User: The target is a NUDIX hydrolase from the Terrabacteria group.

Target sequence: MPPAIGPRLSSRALLFDADGRLVLIRRRRPGSPSYLTTPGGGQEAGETPQQAVARECAEELGASITVGEVVYVSYTAGDHPSVQRFYLARLDSIDPTTRTGHEFSEPWRGSYETVRVDSDDAEALATLRPSELVTVLTGYGPYLAEQAASLT

Starting minibinder: TITFELEVEFDDDPDETQVKTVDDTVTATDDDGTTTAEYEVVFVQQGDTLGALIVLPPGASADLTDAVADKAERVVRVKARRLAR

Structure prediction before any mutation:
Amino acid sequence: MPPAIGPRLSSRALLFDADGRLVLIRRRRPGSPSYLTTPGGGQEAGETPQQAVARECAEELGASITVGEVVYVSYTAGDHPSVQRFYLARLDSIDPTTRTGHEFSEPWRGSYETVRVDSDDAEALATLRPSELVTVLTGYGPYLAEQAASLT
Amino acid sequence: TITFELEVEFDDDPDETQVKTVDDTVTATDDDGTTTAEYEVVFVQQGDTLGALIVLPPGASADLTDAVADKAERVVRVKARRLAR
């Protein structure tokens, strides 16, 4: 296999609703246990990271958000290294009927379900990816929720 | 000019999750003067993954936040590559 040129990059939201709950996506695939992910993905040409996060939240959740600054970075080493940058965000409105995810055009890929969880509830977060983020949230989730509520 | 050092050490090949917290100050100097701010970075290591949470006081500027975040990302990339061999 050719050597990796650089890590895969994604920009994701730590998205909090008006009640201070973390808004996540439960991914279900046939034949596999479900897991939780944050909304987000790769940047398109010409986007800032904040624009990518806003676009992904609209696409994956039907959400309109206020995006703040990067608050968490996760780097995984190995054969296929990756960097995930997490931006603090506040949910302003949500209409799931406006989603454009793969489940509407390719249902065999499984489903995405929007879930809301208390940000420091380790049991509710147990399947979250990346998994080390659970440790961060159990210690700092309420702090992050308060910071998200203050975004302008 | 934003000036600070950010250093952290982890055990090689740990069997469990490590959390290391750095609390320090950062100094920003421009033509208008010098400002000092406290910051915290919480590093988490689990397997070959390292993460860094940036905690800043209310009202921290975007420039300060970016500087701390950029440095924290560099630290996690270097340390994670060493842990992964």

Reply: All structures and binding effects here are computed predictions that experiments would have to confirm.

User: What does L56Q do to the binder in the first round?

Reply: The score is essentially unchanged, so the starting design remains the working design. Binder Leu56, in a loop, hydrogen-bonds through its backbone to target Tyr143. Glutamine only grazes that tyrosine, while binder Thr17 gains contact with target Thr135.

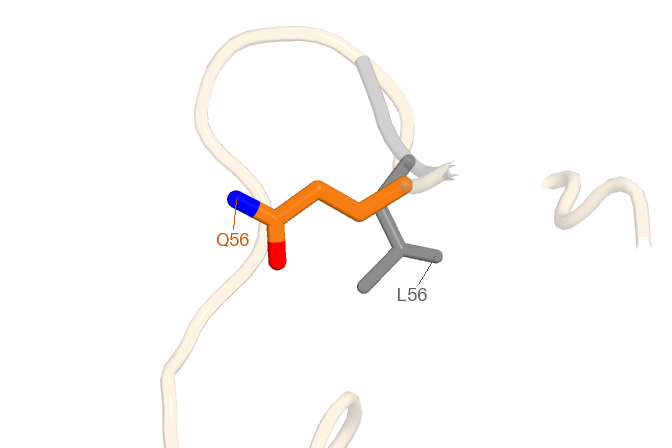
L56Q, with the old side chain gray and the new one orange; target residues, blue in close-ups, are too distant to appear. The close-ups each come from a single predicted structure, whose polar contacts are dashed; the discussion ignores those that don't recur across predictions.

User: What about T49I, L53Q, V55N and E73D together?

Reply: They are expected to reduce affinity sharply. On the binder's fourth strand, Ile49 loses the hydrogen bond to target Thr76, Gln53 leaves target Tyr140 and Leu144, and Asn55 leaves target Tyr143. Putting polar groups against this hydrophobic patch may be costly, but no replacement is isolated.

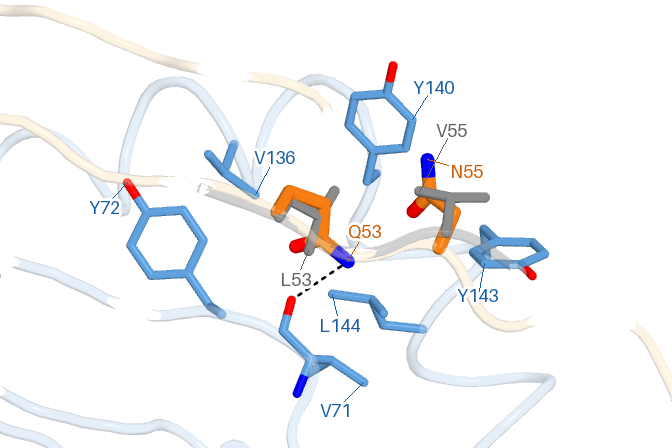
L53Q and V55N near target Tyr72, Val136, Tyr140 and Tyr143.

User: And D48Y?

Reply: It is superior by the score and becomes the working design. This loop position keeps its backbone hydrogen bond with target Ala77. Binder Gln46 gains one to the backbone of target Glu132, while binder Leu56 loses its bond to Tyr143. The new side chain makes no evident contact that explains the gain.

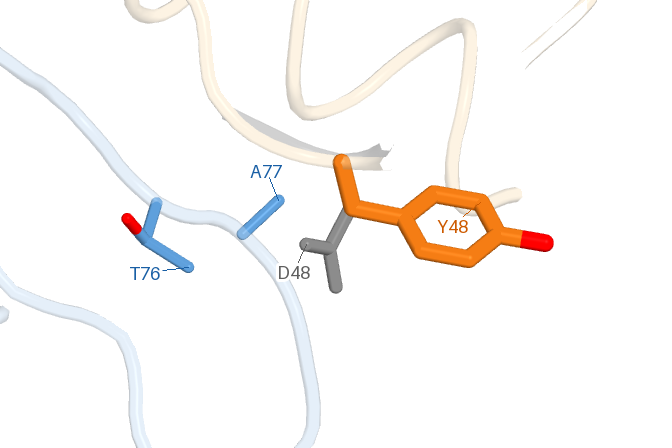
D48Y beside target Thr76 and Ala77.

User: How does G51A fare?

Reply: It scores about level and is not kept. Binder Gly51 hardly reaches the target, whereas alanine's methyl rests against target Tyr72, Ser74 and Glu132. There seems to be room for it, without a clear benefit.

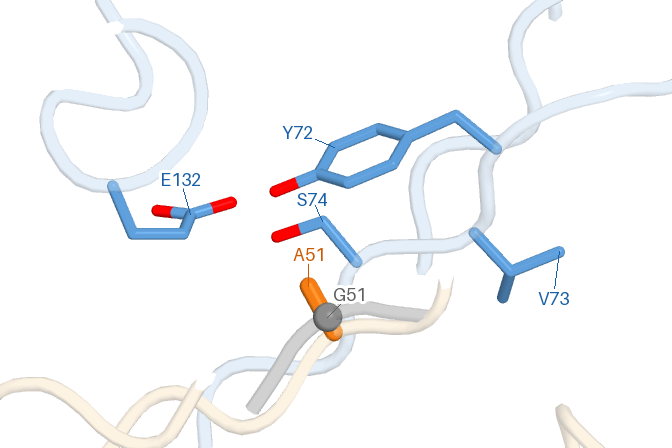
G51A facing target Tyr72, Ser74 and Glu132.

User: What happens with L53E?

Reply: A large reduction in affinity is expected. Binder Leu53 nestles among target Tyr72, Val136, Tyr140 and Leu144. Glutamate loses Leu144, and binder Glu40 loses its hydrogen bond to Tyr140. Partly burying a charge among these hydrophobic side chains is the likely penalty.

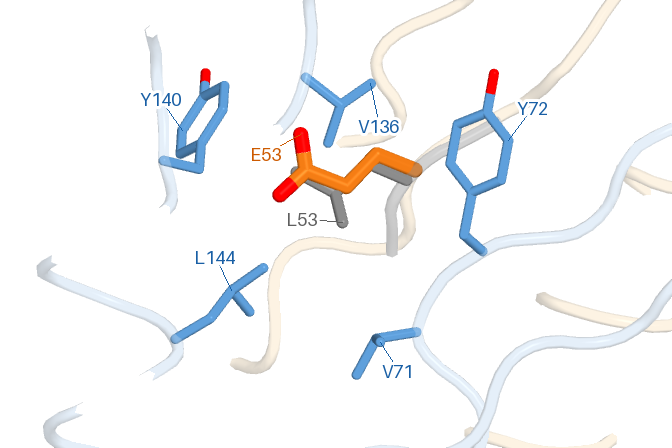
L53E among target Tyr72, Val136, Tyr140 and Leu144.

User: And A52V?

Reply: That replacement is inferior by the score. Both residues pair their backbone with target Val73, so the contacts offer no explanation. Space here may suit only a small side chain.

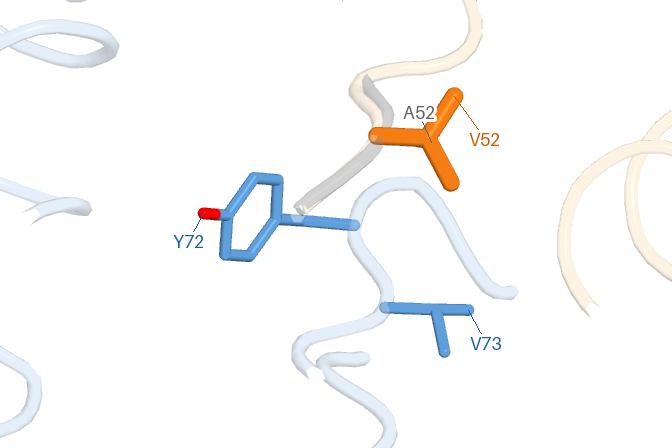
A52V beside target Tyr72 and Val73.

User: What does A80E do?

Reply: It is expected to reduce affinity considerably. Ala80, on the binder's helix, lies against target Tyr75. Glutamate adds a hydrogen bond to that tyrosine and touches target Ala77, but binder Arg81 loses contact with Tyr75. The new bond may not repay fitting a larger, charged group here.

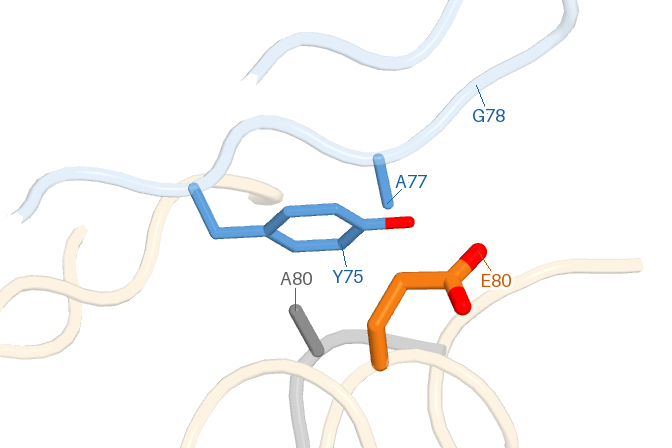
A80E near target Tyr75, Ala77 and Gly78.

User: How does L56Q behave now that the binder carries Tyr48?

Reply: The score again hardly moves, and the working design stays. Leucine and glutamine both just brush target Tyr143, suggesting that this side chain matters little.

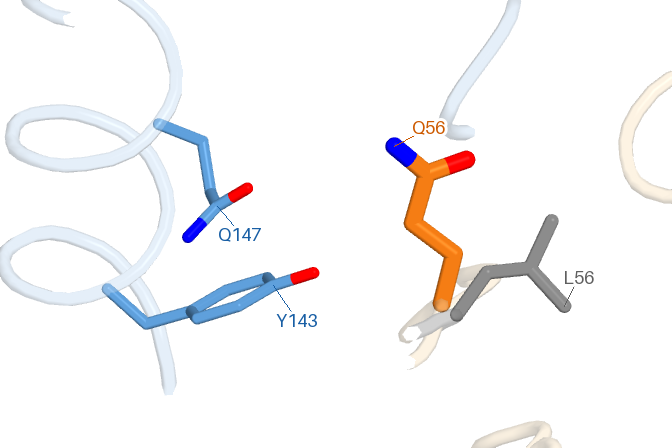
L56Q near target Tyr143 and Gln147.

User: What about a round with E40I, L50Y, R77W and A80I?

Reply: The result is far inferior by the score. Ile40 cannot replace Glu40's hydrogen bond to target Tyr140, and neither Trp77 nor Ile80 holds the helix's contact with target Tyr75. Tyr50 retains its backbone pairing. Any of the four could contribute to the drop.

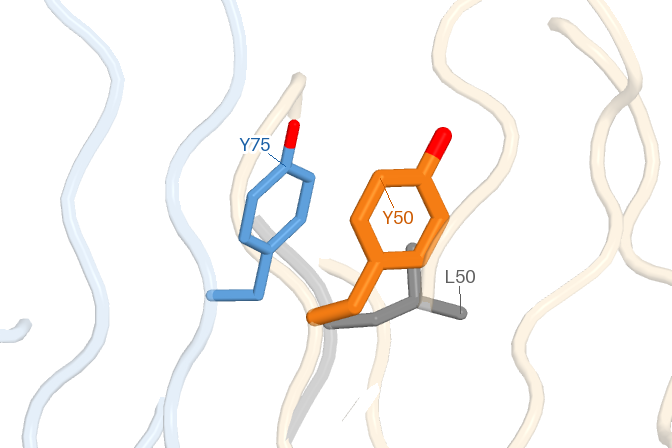
L50Y beside target Tyr75.

User: And V42T, A52F, I54L and A62V?

Reply: Together they are expected to reduce affinity greatly. Binder Thr42 gains a hydrogen bond to target Tyr140 as binder Glu40 loses its own. Leu54 keeps its backbone pairing with target Val71 but loses the side-chain packing. Phe52 adds bulk without new contacts, though its share of the loss is unknown.

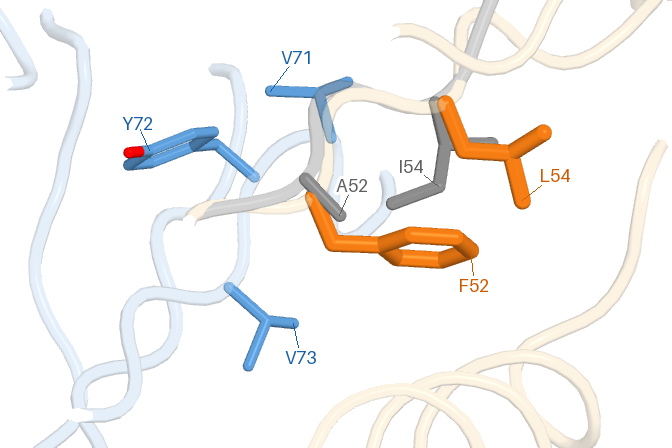
A52F and I54L along target Val71, Tyr72 and Val73.

User: What does R81E change?

Reply: Little by the score, so it is set aside. Glutamate at this helix position lies against target Tyr75 as arginine does, and adds a hydrogen bond. Either charge appears tolerated.

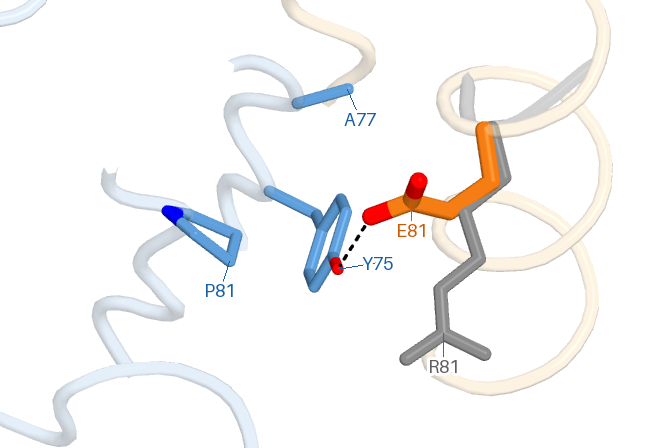
R81E near target Tyr75, Ala77 and Pro81.

User: And A69Q?

Reply: Reduced affinity is expected. Glutamine preserves the helix's contact with target Val70 and hydrogen-bonds to its backbone, but binder Ile54 stops packing against target Val71. The longer side chain may disturb the neighbouring fit.

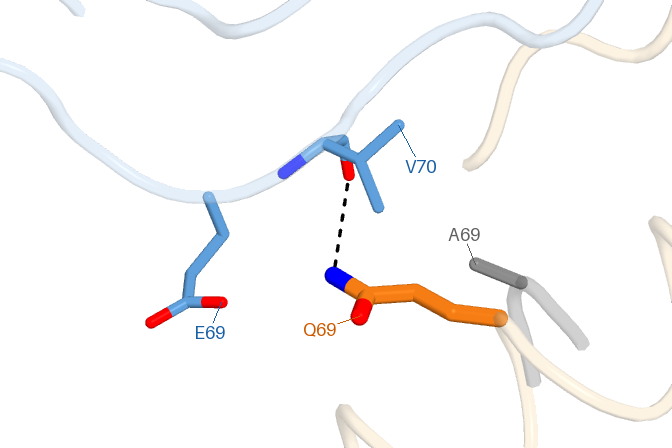
A69Q beside target Glu69 and Val70.

User: How about G51S?

Reply: It is neither superior nor inferior by the score, and is not kept. Serine reaches the same target residues as alanine and hydrogen-bonds to Tyr72, while binder Gln46 loses its bond to target Glu132's backbone. All three small residues seem acceptable.

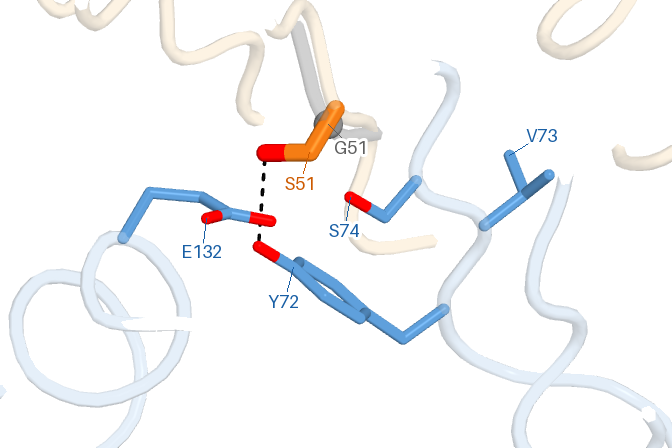
G51S facing target Tyr72, Ser74 and Glu132.

User: What comes of L50M, A52H, A62I and R77A?

Reply: By the score, this round is markedly inferior. Binder His52 and Ile62 gain contact with target Val73 and Glu69, respectively. However, binder Glu40 loses its bond to target Tyr140, and binder Thr49 and Ile54 lose packing on target Thr76 and Val71. Crowding at position 52 is plausible but not isolated.

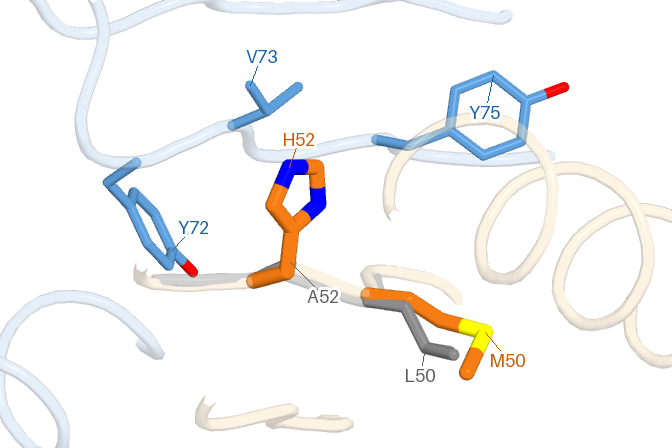
A52H and L50M along target Tyr72, Val73 and Tyr75.

User: And D24T, G51A, L56Q and R81E together?

Reply: This set is expected to enhance affinity and becomes the working design. Binder Ala51 meets target Tyr72, Ser74 and Glu132, Gln56's backbone bonds to target Tyr143, and Glu81 bonds to target Tyr75. Position 24 has no lasting target contact before or after. The other three replacements are each neutral alone, so the gain could reflect their combination, Thr24, or both.

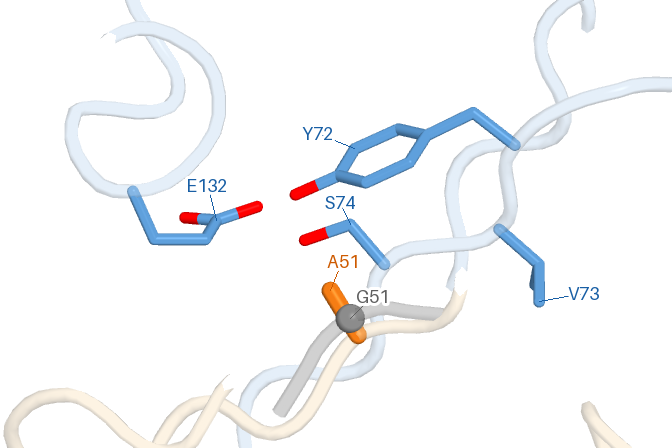
G51A against target Tyr72, Ser74 and Glu132.

User: What about E40R, L53F, I54M and Q56L?

Reply: The design is much inferior by the score. Binder Arg40 loses the bond to target Tyr140, and Phe53 touches target Tyr72 and Val136 but no longer Tyr140 or Leu144. Met54 adds contact with target Val70. Shape may matter at position 53 as well as hydrophobicity, although the replacements cannot be separated.

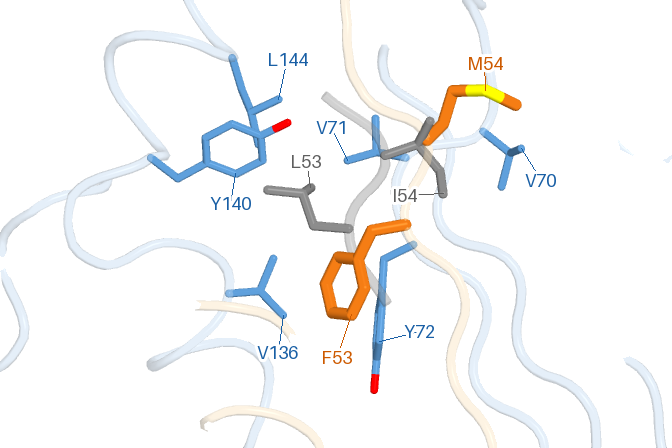
L53F and I54M near target Val71, Tyr72, Val136 and Tyr140.

User: And Q46K, L53I, V55Y and R77D?

Reply: They are expected to reduce affinity severely. The original residues touch target Ser131 and Glu132, the patch around Tyr140, and Tyr75. The altered binder has no reliably predicted placement, so its contacts cannot be interpreted.

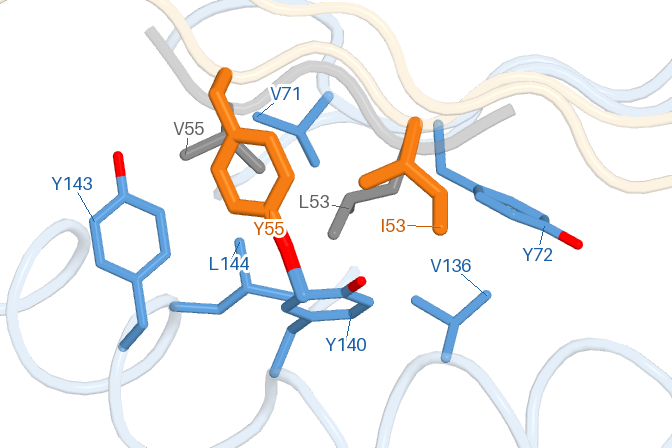
L53I and V55Y with target Tyr72, Val136, Tyr140 and Tyr143.

User: Which design is best overall?

Reply: The working design carrying D24T, D48Y, G51A, L56Q and R81E. It is superior to the start by the score, and its interface is confidently predicted.

Final sequence: TITFELEVEFDDDPDETQVKTVDTTVTATDDDGTTTAEYEVVFVQQGYTLAALIVQPPGASADLTDAVADKAERVVRVKAERLAR

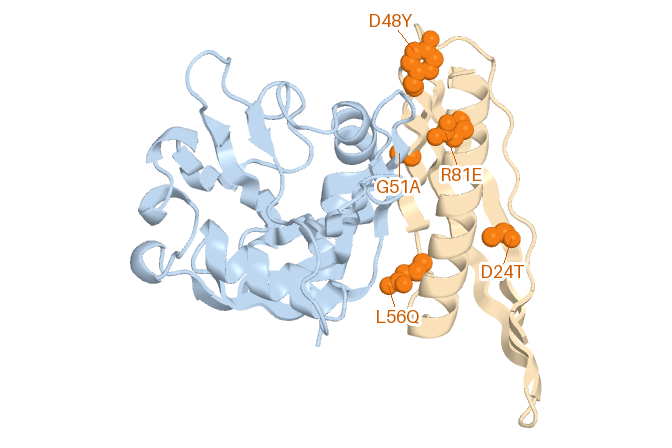
The final complex, with the target pale blue, the binder pale orange and the changed side chains as orange spheres.

User: What does this target want from a binder?

Reply: The predictions favor a strand whose backbone, at binder positions 48, 50, 52 and 54, pairs with target Ala77, Tyr75, Val73 and Val71. Hydrophobic side chains cover the adjoining patch: binder Leu53 reaches target Tyr72, Val136, Tyr140 and Leu144, supported by binder Val42 and Val55, while Ile54 rests on target Val71.

The best design also keeps polar links, from binder Glu40, Gln46, Thr49 and Glu73 to target Tyr140, Ser131, Thr76 and Arg85, respectively, though none is tested alone.

On the binder, the predictions favor tyrosine over aspartate at 48 and alanine at 52, 69 and 80. Position 51 accepts small residues, and 56 and 81 tolerate the alternatives tried. They argue against a charge at 53 and larger side chains at those three alanines, even where, as at 69 and 80, the replacement adds a hydrogen bond.